User: How can an antibody grip a site where exposed strand backbone and greasy side chains lie among charges? The target is a DUF2642 domain-containing protein from Paenibacillus.

Target: MKYKIEIRKAIEGSLQLYVRTLESNYTGIAATSQDTTRLKLVTKEGAVWIPIHEINHVSTVLTIKTQKNDLDHK

Starting antibody Fv: VH: EVKLEESGGGLVQPGGSLKLSCAASGFIIDDSDMSWVRQTPDKRLELVAATLAGSDLTYYPDSVKGRFTISRDRAKNTLYLQMSSLKSEDTAMYYCTRRIESSYVGVMYWGQGTLVTVSA VL: DIVMTQSQKFMSTSVGDRVTVTCKASQNVFKLLAWYQQKPGQSPKGLIYSATNRASGVPDRFIGSGSGTDFTLTISNVQSGDLAEYFCQQGFKILFTFGAGTKLELK

Co-folded model of the target and the binder:
């Protein structure tokens, strides 16, 4: 799989990913899932599970903060 | 054995509030994506609240956003649904559900349900 | 929202028949599609997950198929115990949605 290492690192680091499939694109925080055949992406509006074999582009989105506090939940 | 036991349903007037509980056993509630699904008298199923495993993030459909709040008590292994500003269209059987995150995403375990009736 | 459409509200059948219940998603849900069986007075019971996989204890005469937007549940050799309501559900998004259900009845 082309993006195995990048996806694994993003999950381990809870990084924001930009992901494209043939029909759609998705942006979200990579999250752990027990189903290793799918990538879980978490957003403020929801979460999606994208089959990894359907992914044809992955890149890490660098977050540029512009005066936001951390989203720390204690 | 996995069990989900809902409670707290009842008869309430429009505009009222009610808090549902779901006691979970056989698994750690914080390890699963949990949700509340209701079945209205016409048998339609609708998710009304969801929360992600190990997270404080919560999600709601527009039909209940601002009126319903999902939460969990990790120490009691219990899921809650706080409902406010209740309407007659909220009358339904309310199920606590657990999403399976193993190799087979999409299958849910369901509790027995607790009935909420909103009637003037 | 992803709309799940079960175009047949009722289906009449006889014991021993083969029936096919259909479900359409308004957008690609890949294979993140589940089927549930519900009998009167009971909670829904999981039948099929990931579009094609039977849940534990489900007889092999229940066959799920499809991917993307078009899905079917085929019940071969229908038994009287299969007379129930069947719902599809997309699990692609956390705010998952259900079809309106298809009730299987005896002729």
């Amino acid at each position: 799989m082309k993006y195995k290492i990048e996806i694994r690192k993003a999950i381990e680091g809870s990084l924001q990913l930009y992901v494209r499939t043939l029909e759609s694109n998705y942006t979200g925080i990579a999250a752990t899932s027990q189903d290793t055949t799918r990538l879980k992406l978490v957003t403020k509006e929801g979460a999606v599970w994208i089959p990894i074999h359907e992914i044809n582009h992955v890149s890490t989105v660098l977050t540029i903060k512009t005066q936001k506090n951390d989203l720390d939940h204690k | 054995e996995v069990k989900l036991e809902e409670s707290g349903g009842g008869l309430v007037q429009p505009g009222g509030s009610l808090k549902l509980s779901c006691a979970a056993s056989g698994f750690i509630i914080d390890d699963s994506d949990m949700s509340w699904v209701r079945q209205t008298p016409d048998k339609r199923l609708e998710l009304v609240a969801a929360t992600l495993a190990g997270s404080d993030l919560t999600y709601y459909p527009d039909s209940v956003k601002g009126r319903f709040t999902i939460s969990r008590d990790r120490a009691k292994n219990t899921l809650y649904l706080q409902m406010s500003s209740l309407k007659s269209e909220d009358t339904a059987m309310y199920y606590c559900t657990r999403r399976i995150e193993s190799s087979y995403v999409g299958v849910m375990y369901w509790g027995q349900g607790t009935l909420v009736t909103v009637s003037a | 929202d992803i709309v799940m459409t079960q175009s047949q509200k009722f289906m009449s059948t006889s014991v021993g028949d083969r029936v096919t219940v259909t479900c359409k998603a308004s957008q690609n849900v890949f294979k993140l599609l589940a089927w549930y069986q519900q009998k009167p007075g009971q909670s829904p019971k999981g039948l099929i997950y990931s579009a094609t996989n039977r849940a534990s204890g489900v007889p092999d005469r229940f066959i799920g198929s499809g991917s993307g937007t078009d899905f079917t549940l085929t019940i071969s050799n229908v038994q009287s115990g299969d007379l129930a309501e069947y719902f599809c559900q997309q699990g692609f998004k956390i705010l998952f949605t259900f079809g309106a259900g298809t009730k299987l009845e005896l002729k």

Model: It has to cover the nonpolar surface while giving buried polar groups partners. All structures and binding outcomes here are computed from models, not measured. Numbering is sequential along each chain; H: and L: mark the binder's heavy and light chains, and target residues have no prefix.

Initially, CDR-L3 pairs backbone to backbone with the target strand at A47 and W49. Binder side chains surround W49, while H:D33 and H:E101 form salt bridges with K40. Each step edits the template, the best design so far.

User: What happens with H:D56N in CDR-H2 and L:L32Y in CDR-L1?

Model: The pair is predicted to destabilize the complex, and no reliable pose emerges. H:D56 has no steady contact, whereas L:L32 rests against R38 and W49. Tyrosine may crowd that space, but neither edit is tested alone.

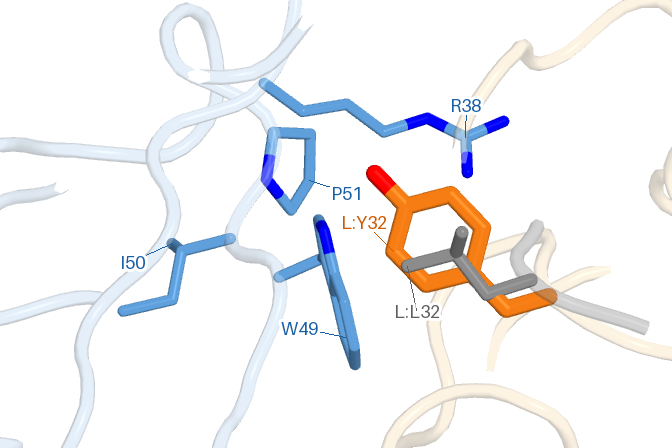
L:L32Y near R38, W49 and P51, with the old side chain gray, the new one orange and target residues blue. These views use one predicted model apiece and draw its polar contacts as dashes; the text counts only contacts that most of the models share.

User: And H:E101W in CDR-H3?

Model: Affinity is expected to fall, though the pose is uncertain. The glutamate lies against Q34, bonds to D35 through its backbone and pairs with K40. Tryptophan removes the charge and adds bulk, probably a poor match for this polar patch.

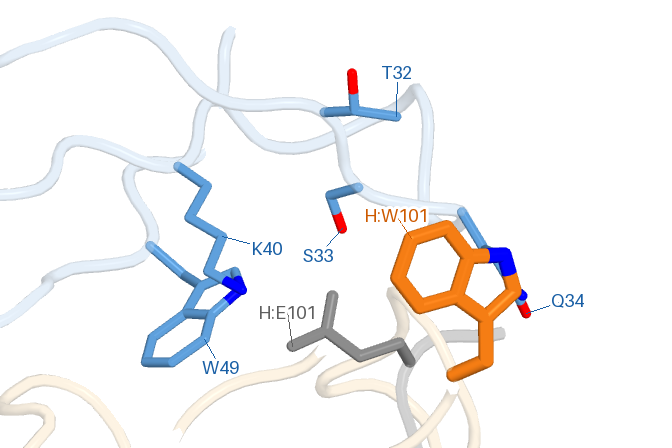
H:E101W laid onto the earlier pose, near S33, Q34 and K40.

User: How about H:L52I in CDR-H2, with L:K93S and L:I94Y in CDR-L3?

Model: These are predicted to destabilize the complex greatly, leaving no trustworthy pose. In the template, H:L52 meets V42 and A47, L:K93 only grazes the strand, and L:I94 fits against G46, A47 and W49. Altered branching or a large ring could disturb that fit.

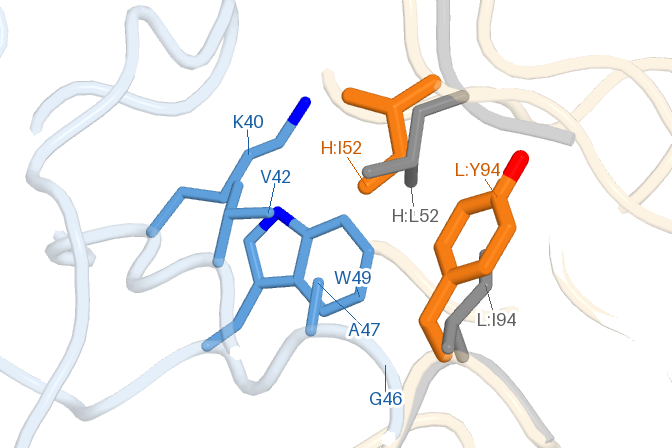
L:I94Y and H:L52I near V42, G46, A47 and W49.

User: What of H:D56E with H:R99Y?

Model: Predicted affinity is essentially unchanged, so the template stays. H:E56 makes no steady contact either. In CDR-H3, tyrosine keeps the arginine's packing on W49 and adds a hydrogen bond to R38, but contacts also shift elsewhere, with H:L52 leaving A47.

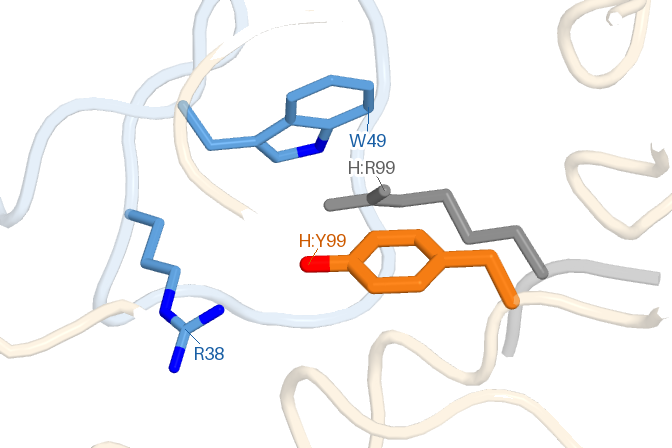
H:R99Y beside R38 and W49.

User: Suppose we combine H:D56Q, H:S103A and L:F30I?

Model: A large loss of affinity is expected, with no dependable pose. The original heavy-chain residues contribute little contact, but L:F30 in CDR-L1 covers T21, P51 and E54. Losing its flat ring is a plausible cause, though not an isolated one.

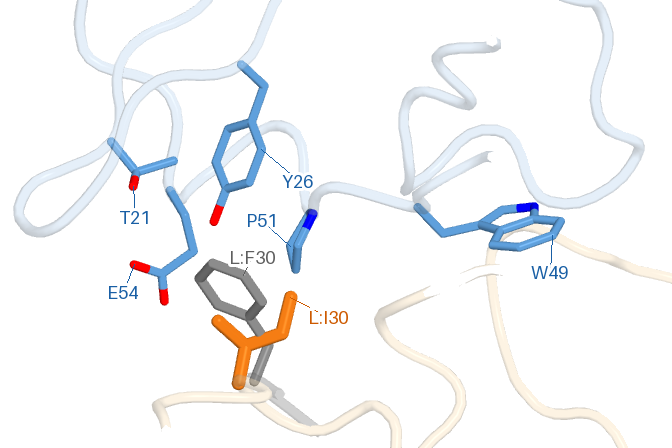
L:F30I laid onto the earlier pose, near T21, P51 and E54.

User: What does H:Y59L do in CDR-H2?

Model: On its own, it is predicted to destabilize the complex sharply, and the binder's placement becomes uncertain. The tyrosine lies across E45 and G46 and hydrogen-bonds to the backbone of T43. Leucine has neither the flat face nor the hydroxyl that seem to suit this turn.

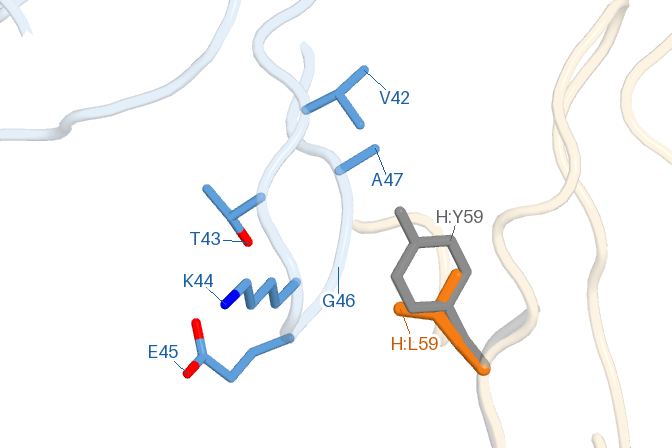
H:Y59L laid onto the earlier pose, beside T43, E45 and G46.

User: And H:I100L with H:V105S, both in CDR-H3?

Model: Together they are expected to enhance affinity, and both enter the template. Position H:100 makes no steady contact before or after, and serine gives up the valine's packing on W49. H:E101 gains a hydrogen bond to the Q34 backbone, so the loop may settle differently, but the edited residues' contacts do not explain the gain.

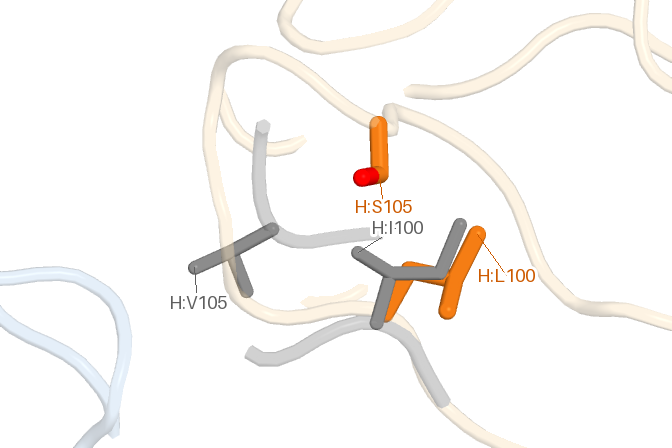
H:V105S and H:I100L, with the old binder laid onto the new pose and no target residue close enough to draw.

User: What about L:K93R?

Model: This edit is predicted to reduce affinity. Arginine settles against V48, which lysine only brushes, and neighboring L:F92 reaches I50. The added contacts do not account for the loss, and lysine stays.

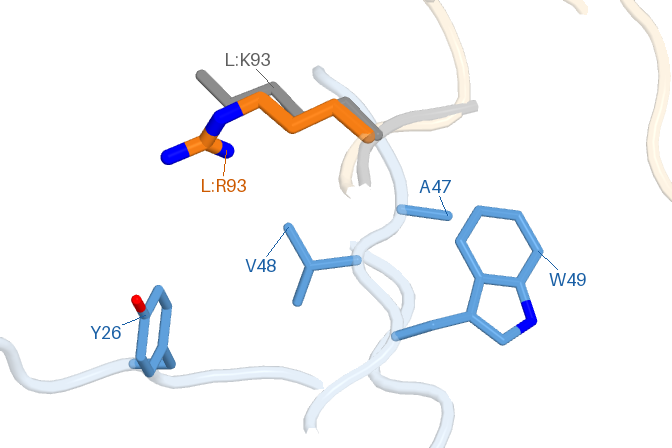
L:K93R near A47, V48 and W49.

User: How does L:I94V fare?

Model: It is predicted to stabilize the complex and is carried forward. Valine retains the packing on G46, A47 and W49 and the backbone bond to A47. H:L52 now reaches K40 and W49, although H:E101 loses hydrogen bonds to Q34 and W49. Trimming one carbon may let the surrounding residues fit more closely.

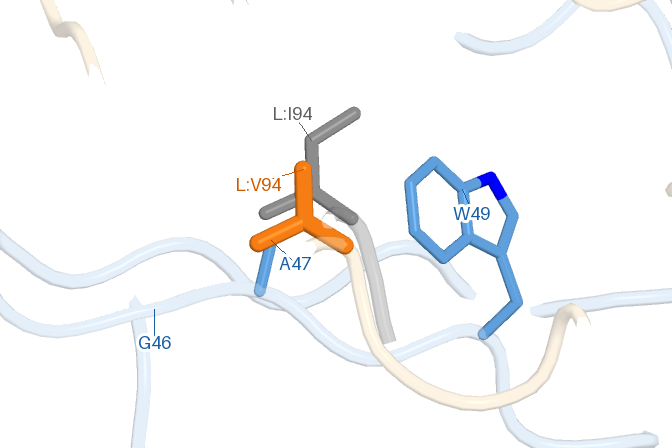
L:I94V against G46, A47 and W49.

User: What follows from H:D33L in CDR-H1, with H:L52Y and L:F30I?

Model: Expected affinity drops steeply, and the pose is unresolved. The edits remove the charge that pairs H:D33 with K40, put a larger ring where H:L52 meets K40, V42 and W49, and take away the ring over P51. Any of these could contribute.

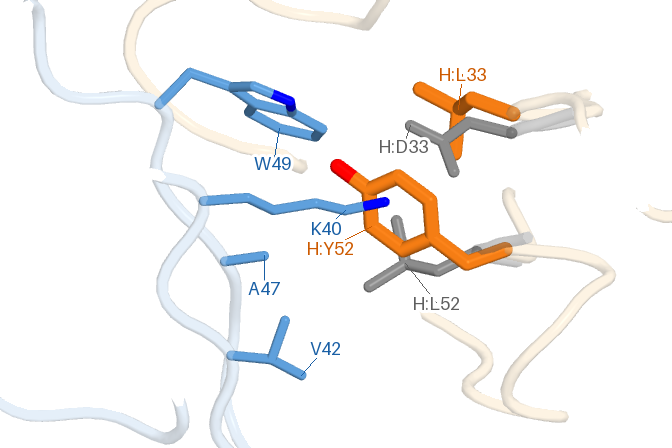
H:L52Y and H:D33L laid onto the earlier pose, near K40, V42 and W49.

User: And H:S102N with H:S105W in CDR-H3?

Model: The prediction is a strongly destabilized complex. Position H:102 makes only glancing contact either way. In the current template, H:S105 hydrogen-bonds to D35 and R38; tryptophan replaces those bonds with packing on both residues and W49, while L:L32 loses its contact with P51. Covering charged groups without bonding to them may be costly.

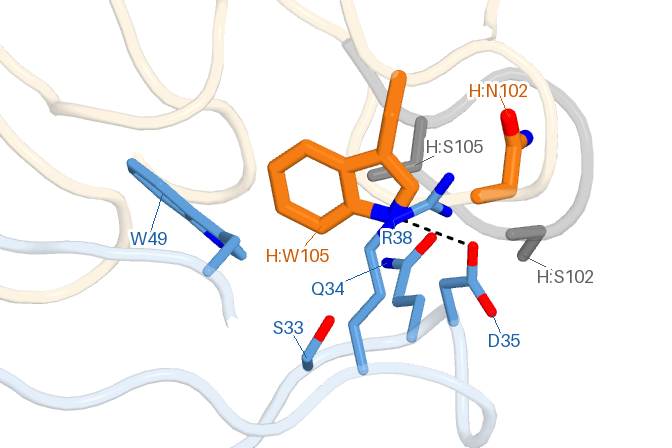
H:S105W and H:S102N near Q34, D35, R38 and W49.

User: What if CDR-L3 takes L:F92M and L:V94D?

Model: They are expected to reduce affinity greatly. The backbone pairing survives, but methionine keeps only the packing on Y26 and V48, losing the phenylalanine's on W49. Aspartate adds a hydrogen bond to the A47 backbone, yet places a charge against largely nonpolar surface, which could outweigh that bond.

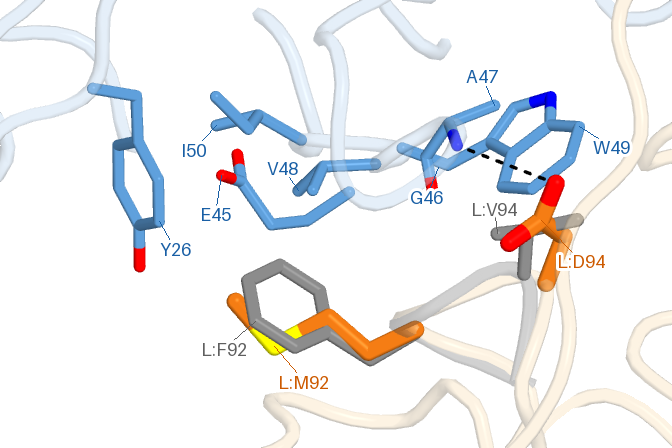
L:V94D and L:F92M near Y26, A47, V48 and W49.

User: How about H:A53V in CDR-H2, with L:F92L and L:V94A?

Model: This combination is predicted to destabilize the complex severely. Position H:53 just skims K40 in both forms. Leucine loses the ring's packing on Y26, V48 and W49, alanine no longer meets G46, and H:L52 leaves K40 and V42. The backbone bonds persist, suggesting that strand pairing needs side-chain support.

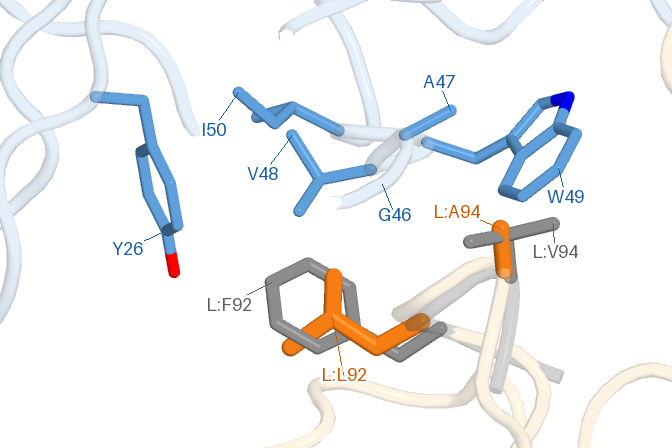
L:F92L and L:V94A near Y26, G46, V48 and W49.

User: And L:F30D with L:V94G?

Model: Much lower affinity is expected, and the model finds no convincing pose. Aspartate would replace the ring over P51 with a negative charge near E54. Glycine removes the side chain against G46, A47 and W49 and may loosen the paired backbone.

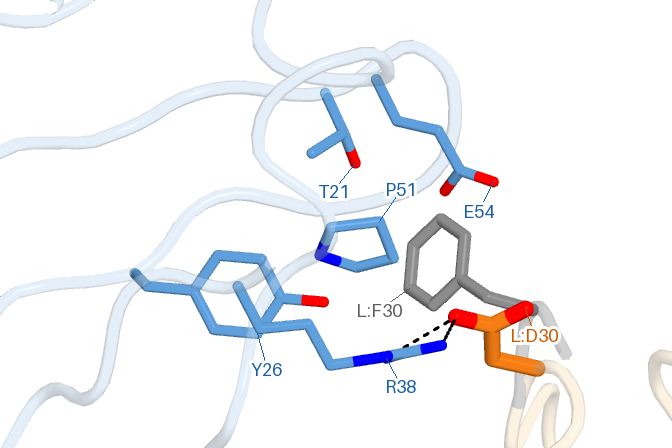
L:F30D near T21, P51 and E54.

User: What does L:L32Q do?

Model: It is predicted to reduce affinity. Glutamine still touches R38 and gains a hydrogen bond to the W49 backbone, but gives up leucine's packing on W49 and P51. Nonpolar cover appears to be worth more here than that bond.

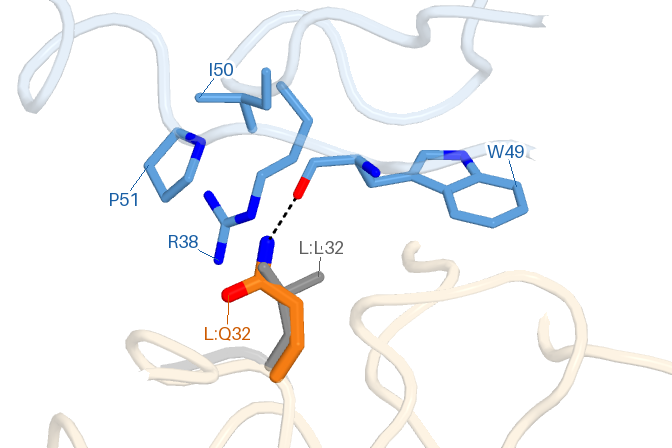
L:L32Q beside R38, W49 and P51.

User: What about H:Y104E in CDR-H3, with L:F30Y and L:K93R?

Model: The trio is predicted to stabilize the complex and becomes the template. Position H:104 has no steady contact either way. L:Y30 keeps the ring on T21, P51 and E54 and adds a hydrogen bond to T21. L:R93 again meets V48, and H:L57 reaches K44. The new hydroxyl is an appealing explanation, but no edit can take sole credit, and L:K93R alone was unfavorable in an earlier template.

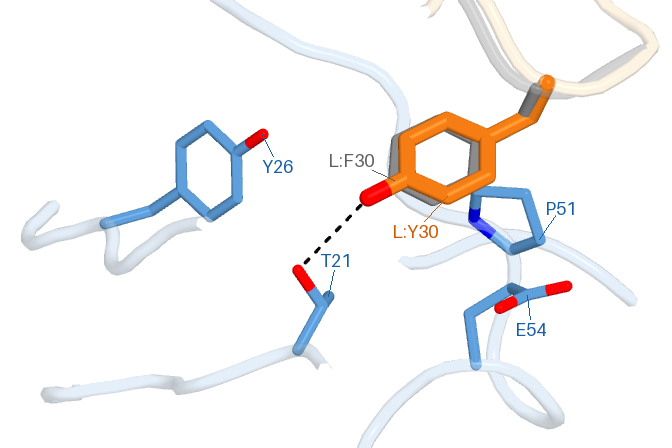
L:F30Y beside T21, P51 and E54.

User: Which design is best overall?

Model: That one, carrying H:I100L, H:Y104E, H:V105S, L:F30Y, L:K93R and L:I94V. It is expected to enhance affinity greatly over the start, and its interface is modeled with confidence.

Final design: VH: EVKLEESGGGLVQPGGSLKLSCAASGFIIDDSDMSWVRQTPDKRLELVAATLAGSDLTYYPDSVKGRFTISRDRAKNTLYLQMSSLKSEDTAMYYCTRRLESSESGVMYWGQGTLVTVSA VL: DIVMTQSQKFMSTSVGDRVTVTCKASQNVYKLLAWYQQKPGQSPKGLIYSATNRASGVPDRFIGSGSGTDFTLTISNVQSGDLAEYFCQQGFRVLFTFGAGTKLELK

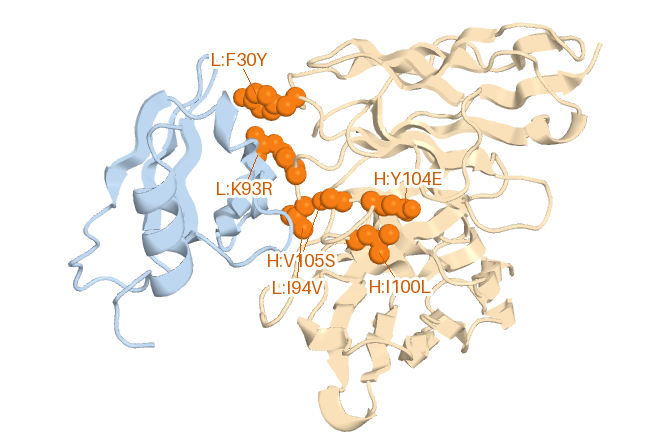
The whole final complex, with the target pale blue, the binder pale orange and side chains that differ from the start as orange spheres.

User: So what does this target want from a binder?

Model: The predictions favor CDR-L3 backbone pairing with A47 and W49, supported by phenylalanine at L:92 and a compact valine at L:94. They favor leucine at L:32 against W49 and P51, and tyrosine at H:59 on the T43 to G46 turn. With less certainty, since these edits come in groups, they favor an aromatic ring at L:30, leucine at H:52, aspartate at H:33 facing K40, and a small polar residue at H:105 near D35.

They disfavor tryptophan in place of H:E101 and trading nonpolar packing around W49 for a hydrogen bond at L:32. The combined edits also caution against charge, a large ring or too little side chain at L:94. Extra contacts alone do not ensure higher predicted affinity.